# Side-chain edits in a nanobody designed against a Corynebacterium cupin

The starting design was a nanobody (VHH) modelled with its CDR3 loop against the strands and adjoining loops of a Corynebacterium cupin type-2 domain-containing protein. All structures and outcomes reported here were computed predictions, not experimental measurements.

Target sequence: MSFHDVIAAAPAPVDGDGPAVQRLQTADGVNLIAMRFRAGQSLPDHRAAHPILVQCMEGRVRFSVGDRTETLTPGRVAHLPSMVPHRVDADEDSVFLLSMLT

Starting binder sequence: EVQLVESGGGLVQPGGSLRLSCVGSGRGLGDAFMGWYRQAPGQEPEFLARITSTGEAKYADSVKGRFTISRDLAKSTVYLQMDYLKPEDTAVYYCNAFLPLTYDKAWGQGTQVTVSS

A model of the two together, with the target as the first chain:
């Protein structure tokens, strides 16, 4: 069994236009990645090798796929199939959890 | 696993130029966002430049107009052309990669740049 306090475990903010990224664990069937965004930071269009679940644990981010944009705040979960291009834009200082379904 | 190796650092006079190279090996580099940071002793690391997998570049204001990031995808290599170097550019320069397919990051070991008479 592993347990993660994602907000506490998220890395310190970094300089530049993108978030700080920290792998919290690699486990059979799921990889957990925490990200810390300053307001205004983003991950430009990219794609993941596996399906993902994404959650904003604290703060507010916009999650975009093609022309569709969804605001993520605590309590909302998005699912995306592998290899679909997406981007993340932080409106506030935010902690973002990405669960990669391997 | 991705590995990054910087080269091209050295001693250069003020006003001179230097080209840094970062050679990558491993899977996923074709989708990677590649970047350069520098760190002087006793200072926090400073972002310099980043280039996306499609070639879009972004620069820190402190180096805009003097530094140019570029990449050669066939050679898995990213470059930093540094012109009009000043003593305050003295630092260890690090290449990094963000690997969006796996959400991993990789860092090189750094290359020293010293700008002095």
């Amino acid at each position: 069994m592993s347990f993660h306090d994602v907000i506490a475990a998220a890395p310190a903010p970094v300089d530049g236009d993108g978030p700080a990224v920290q792998r919290l664990q690699t486990a059979d069937g799921v990889n957990l990645i925490a990200m810390r965004f300053r307001a205004g930071q983003s991950l430009p269009d990219h794609r993941a090798a596996h399906p993902i679940l994404v959650q904003c644990m604290e703060g507010r981010v916009r999650f975009s796929v093609g022309d569709r944009t969804e605001t993520l705040t605590p309590g909302r979960v998005a699912h995306l199939p592998s290899m679909v291009p997406h981007r993340v834009d932080a409106d506030e200082d935010s902690v973002f959890l990405l669960s990669m379904l391997t | 696993e991705v590995q990054l190796v910087e080269s091209g650092g050295g001693l250069v006079q003020p006003g001179g130029s230097l080209r840094l190279s970062c050679v990558g090996s491993g899977r996923g580099l074709g989708d990677a966002f590649m970047g350069w940071y520098r760190q002087a002793p006793g200072q926090e690391p400073e972002f310099l430049a980043r280039i996306t997998s499609t070639g879009e570049a972004k620069y820190a204001d402190s180096v805009k107009g003097r530094f140019t990031i570029s990449r050669d995808l066939a050679k898995s290599t990213v470059y930093l052309q540094m012109d009009y170097l000043k003593p305050e550019d003295t630092a260890v320069y690090y290449c990094n990669a963000f690997l969006p397919l796996t959400y991993d990051k990789a860092w090189g070991q750094g290359t020293q740049v010293t700008v002095s008479s």

Numbering runs sequentially along each chain and follows no antibody scheme. In CDR3, binder Y103 lay among target I33, M35, H46, A48, L98 and M100, while binder L101 paired its backbone with target A49. Binder D31, R50 and D104 formed salt bridges with target R47, D17 and R23, respectively, and binder framework residues Y37 and F47 met the target loop around D15. Each variant was made from, and compared with, the baseline, meaning the best design so far.

(1) F33Y underperformed the baseline in silico. In CDR1, binder F33 had rested against target P44, but with tyrosine the complex could not be modelled reliably. The added hydroxyl may have suited that nonpolar contact poorly.

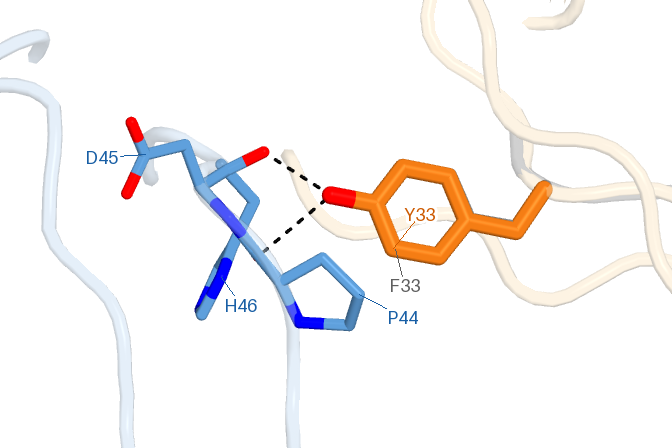
Binder edit F33Y, with the old side chain in gray, the new one in orange and target P44, D45 and H46 in blue. The close-ups each come from a single predicted structure, whose polar contacts are dashed; the text goes by what most predictions agree on, which may be fewer bonds.

(2) D104P was predicted to be very harmful. Binder D104 in CDR3 had formed a salt bridge with target R23, and the variant had no dependable placement. Proline both removes the charge and restricts the backbone, so either effect could have contributed.

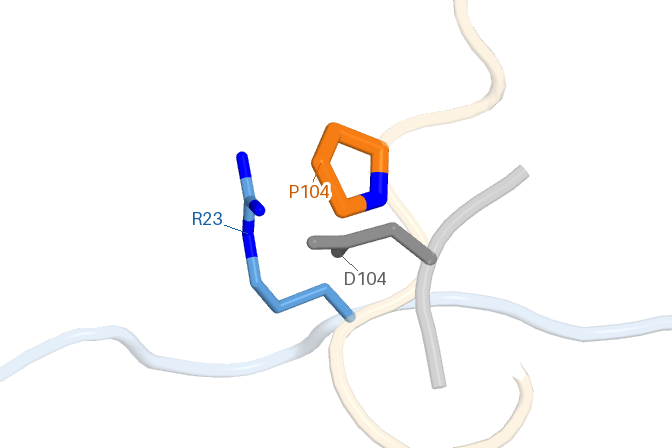
Binder edit D104P beside target R23.

(3) Y103W underperformed by a wide margin in silico. Besides its hydrophobic packing, binder Y103 had hydrogen-bonded to target H46 and H86. No trustworthy complex emerged with tryptophan, whose larger ring probably could not reproduce that fit.

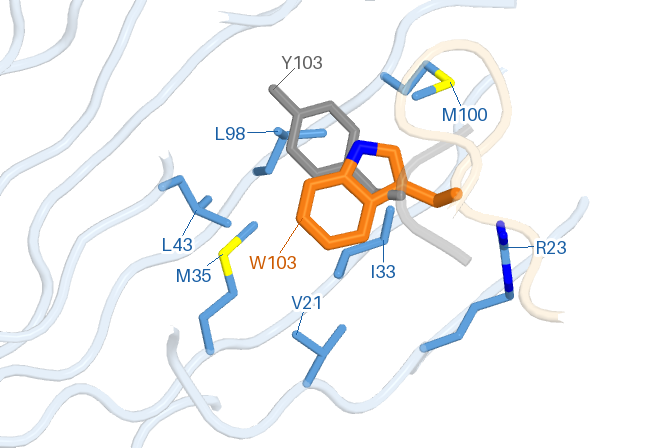
Binder edit Y103W among target I33, M35, L98 and M100.

(4) F98S was predicted to be strongly harmful. The CDR3 ring of binder F98 had leaned on target L43, whereas serine left the binding arrangement uncertain. A small polar side chain presumably could not cover this hydrophobic surface.

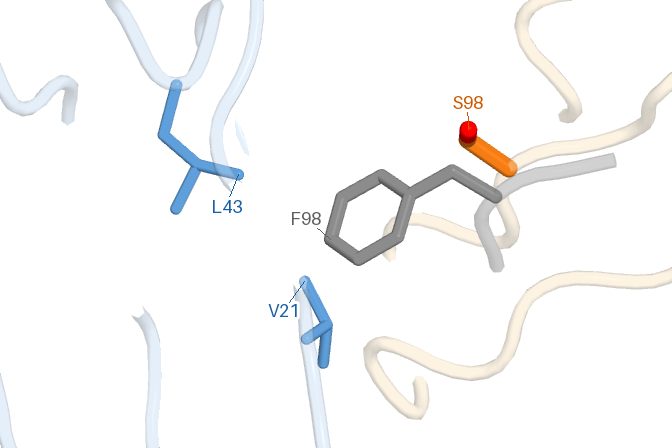
Binder edit F98S near target V21 and L43.

(5) With Y103F, the design greatly underperformed in silico. Phenylalanine kept the ring but lacked the hydroxyl for hydrogen bonding to target H46 and H86, and the binder could not be placed with confidence. This suggested that aromatic packing alone was insufficient here.

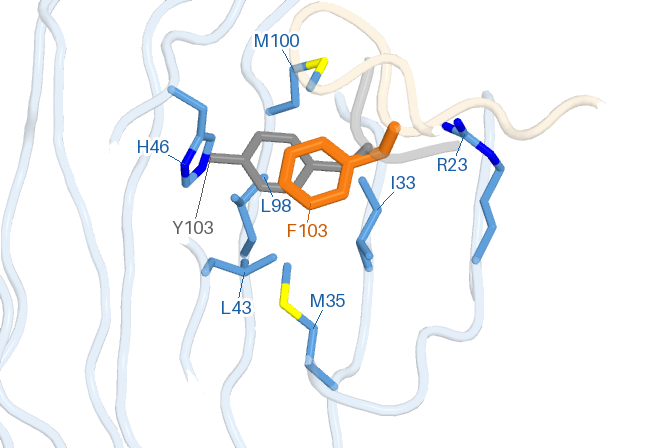
Binder edit Y103F with target I33, M35, H46 and L98.

(6) K58R was predicted to be harmless, with no clear gain. In CDR2, binder K58 had touched target D17; arginine kept that contact and added a salt bridge. Binder R50 already paired with the same aspartate, which may have limited the benefit. The baseline retained lysine.

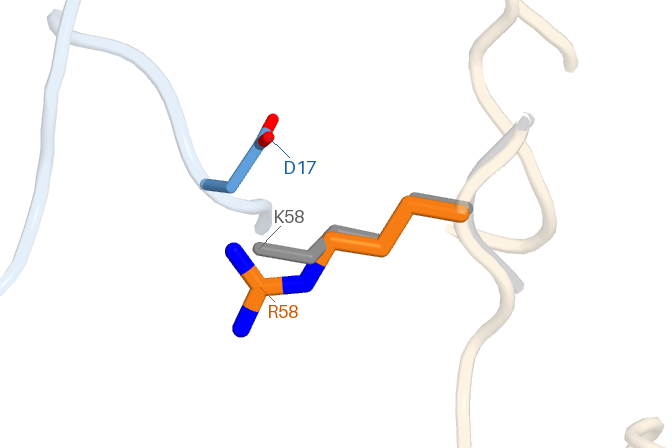
Binder edit K58R beside target D17.

(7) F98L underperformed heavily in silico. Leucine replaced the ring that had met target L43, and no reliable complex resulted. Hydrophobicity alone was apparently not enough, perhaps because leucine lacks the reach and flat face of phenylalanine.

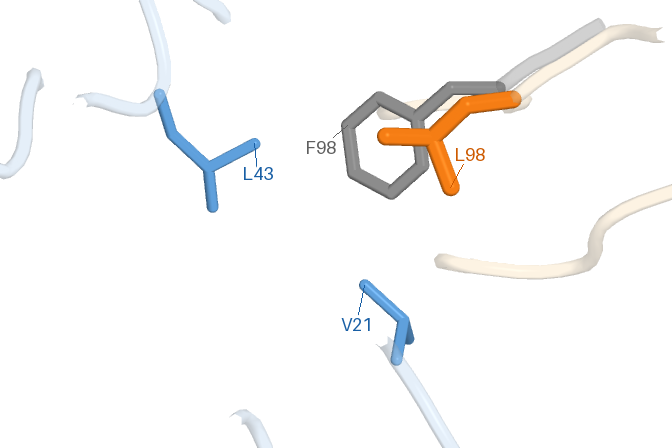
Binder edit F98L near target V21 and L43.

(8) P100T was predicted to be helpful and became the new baseline. Like proline, the CDR3 threonine lay against target H46. Binder F33 gained contact with that histidine too, while binder Y37 lost its hydrogen bond to the target D15 backbone and binder Y103 lost contact with target A48. These exchanges did not clearly explain the gain, though releasing proline's backbone constraint may have let the loop settle better.

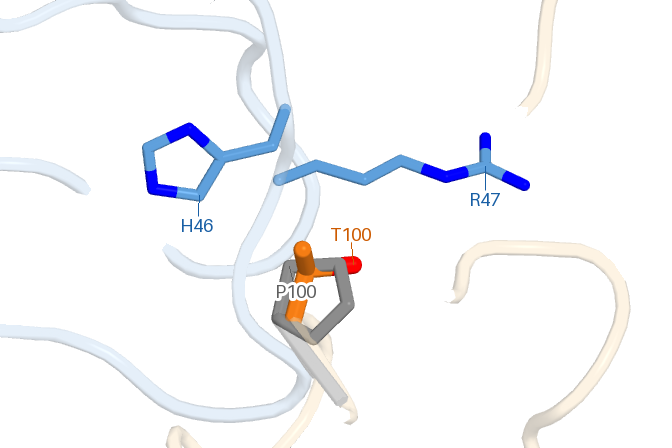
Binder edit P100T next to target H46 and R47.

(9) Y103V severely underperformed the new baseline in silico. Tyrosine had linked the target's hydrophobic strand residues to its H46 and H86, and valine gave no credible docked arrangement. It was probably too short for the site, and its side chain cannot hydrogen-bond.

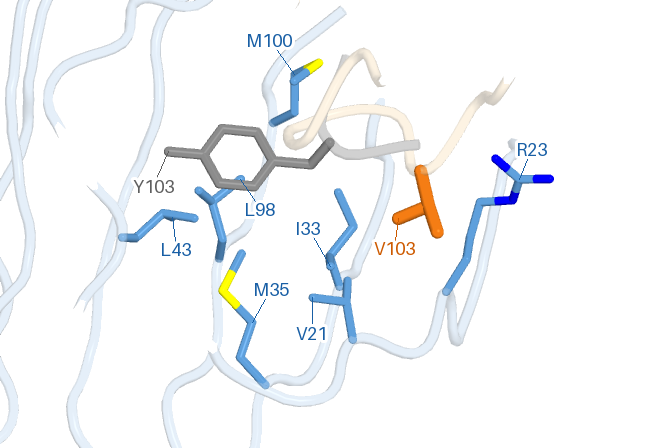
Binder edit Y103V among target I33, M35, L98 and M100.

(10) T100S was predicted to be harmless but no improvement, so threonine stayed. Serine preserved the contact with target H46, although binder F98 lost one it made with target V21 in the baseline. The threonine methyl group thus appeared dispensable.

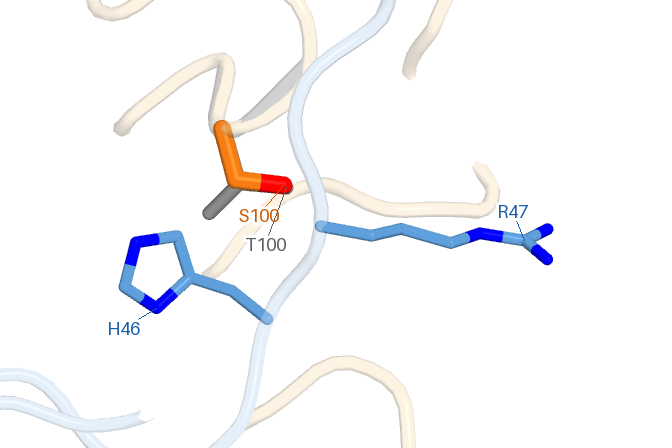
Binder edit T100S next to target H46 and R47.

(11) Y103G was predicted to be highly harmful. Glycine removed the entire side chain that had engaged target I33, M35, H46, H86, L98 and M100, and the binder's position became uncertain. An unfilled pocket and a more flexible loop were both plausible causes.

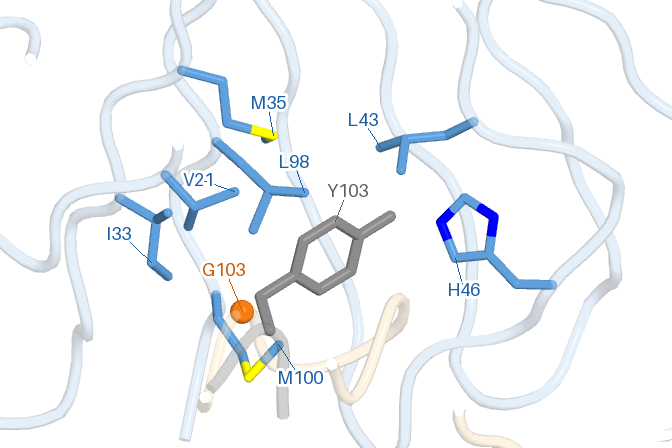
The Y103G variant overlaid on the earlier design's pose, with target I33, M35, H46 and L98.

(12) F98V fell far short of the baseline in silico. Phenylalanine had covered target V21 and L43, whereas valine made no consistent target contact. Binder Y103 also gained target A48 and lost target M100, suggesting that the smaller residue altered how CDR3 was seated.

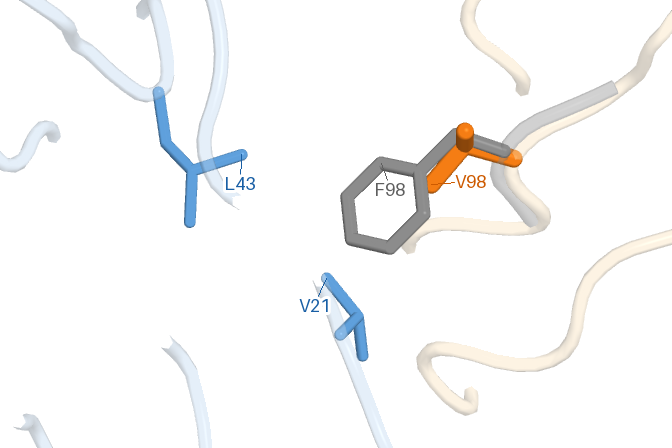
Binder edit F98V near target V21 and L43.

(13) T100Y was predicted to be very harmful. Threonine had fitted against target H46, but tyrosine yielded no convincing complex. The ring may have been too bulky for this part of the loop.

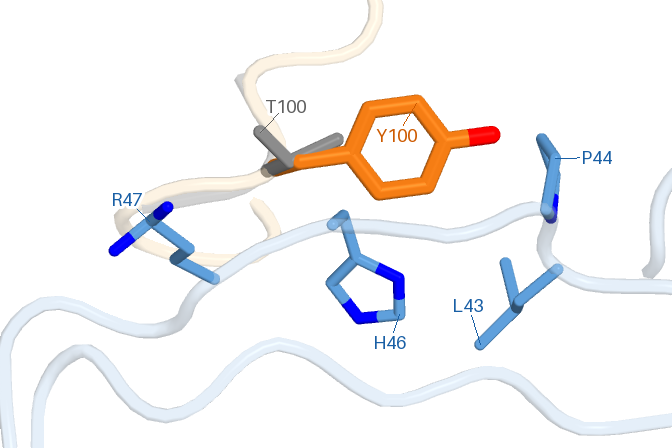
Binder edit T100Y with target L43, P44, H46 and R47.

(14) D104E outperformed the baseline in silico and was carried forward alongside P100T. Glutamate kept the salt bridge to target R23 and also packed against that residue. Binder Y37 regained its hydrogen bond to the target D15 backbone, and binder L101 gained packing against target A49. The extra methylene probably let the acid reach the arginine more comfortably.

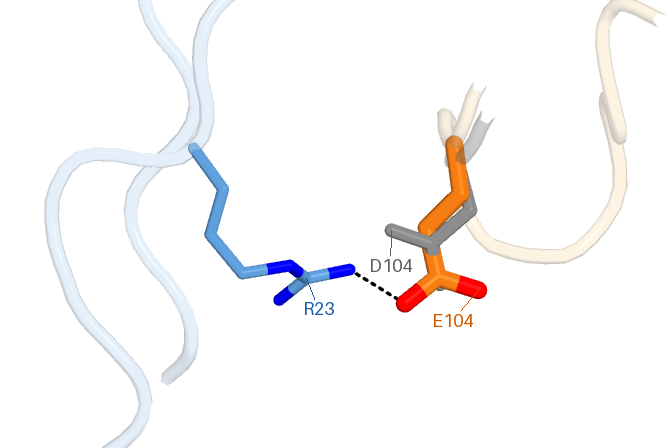
Binder edit D104E beside target R23.

(15) T100Y, now on the baseline containing D104E, again underperformed greatly in silico. This time tyrosine could be placed, and it touched target L43 and P44 as well as H46. However, the salt bridge from binder D31 to target R47 disappeared, as did the contact of binder F33 with target H46 and the hydrogen bond from binder Y37 to target D15. The ring seemed to gain its contacts by displacing other parts of the interface.

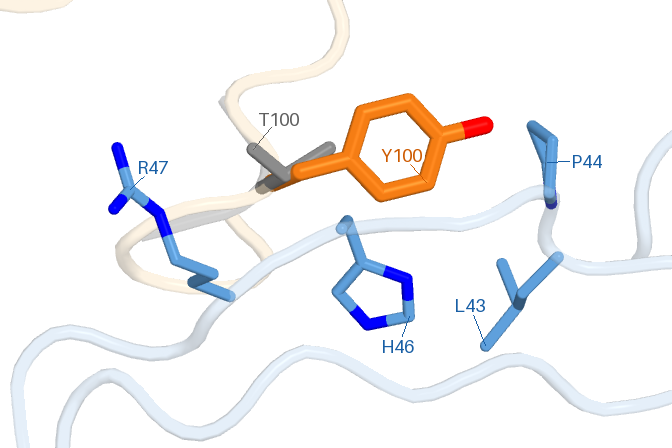
Binder edit T100Y near target L43, P44, H46 and R47.

(16) T100H was predicted to be strongly harmful. Histidine kept the contact with target H46, lay against target R47 and hydrogen-bonded to its backbone, while binder E104 stopped packing against target R23. These contacts did not account for so large a decline, although the result fitted a preference for small residues here.

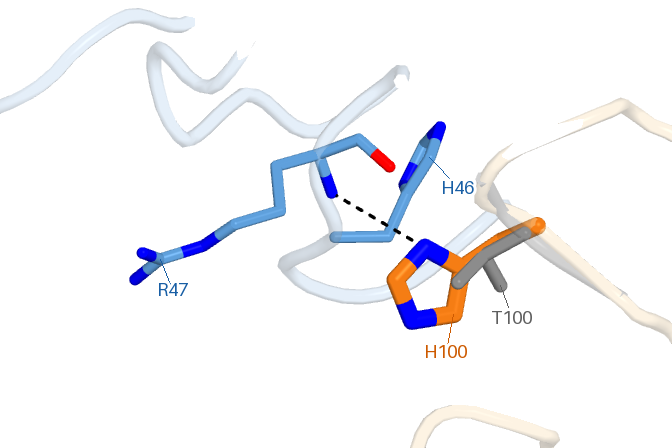
Binder edit T100H next to target H46 and R47.

(17) With Y103N, the design underperformed by a large margin in silico. No well-defined complex remained. Asparagine can form hydrogen bonds, but it was probably too short to reach target H46 and H86 as tyrosine had, and too polar for the surrounding hydrophobic residues.

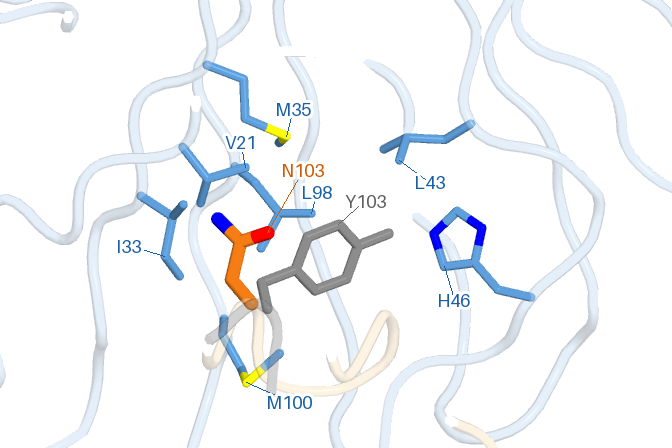
The Y103N variant overlaid on the earlier design's pose, with target I33, M35, H46 and L98.

(18) Y103H was predicted to be severely harmful. Histidine still touched target M35, L98 and M100, but lost tyrosine's packing against target I33 and H46 and its hydrogen bonds to target H46 and H86. The smaller ring appeared to fill only part of the site.

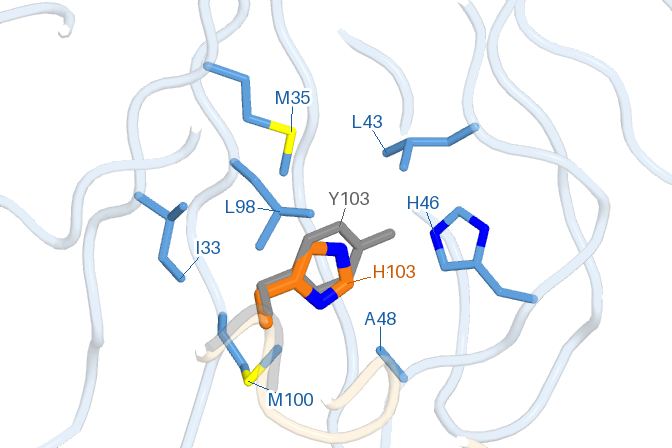
Binder edit Y103H among target I33, M35, H46, L98 and M100.

The best design overall was P100T+D104E. It far outperformed the starting design in silico, and its interface was predicted with moderate confidence.

Final binder sequence: EVQLVESGGGLVQPGGSLRLSCVGSGRGLGDAFMGWYRQAPGQEPEFLARITSTGEAKYADSVKGRFTISRDLAKSTVYLQMDYLKPEDTAVYYCNAFLTLTYEKAWGQGTQVTVSS

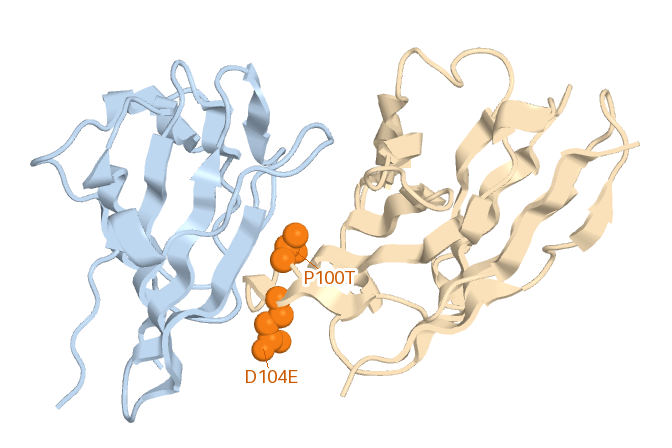
The whole final complex, with the target in pale blue, the binder in pale orange and the side chains changed by P100T+D104E as orange spheres.

Taken together, the predictions favored an interface carried by CDR3. Binder position 103 called for tyrosine, with its ring against the target's hydrophobic strands and its hydroxyl available to target H46 and H86. Binder position 98 called for phenylalanine over target V21 and L43. A small hydroxyl-bearing residue, threonine or serine, was preferred at binder position 100 beside target H46, and glutamate was preferred to aspartate at binder position 104 opposite target R23. Outside CDR3, phenylalanine did better than tyrosine at binder position 33, while position 58 accepted lysine or arginine. In the binder, the predictions argued against replacing Y103, shrinking F98, putting proline at 104, or placing an aromatic ring at 100, even where that ring added contacts.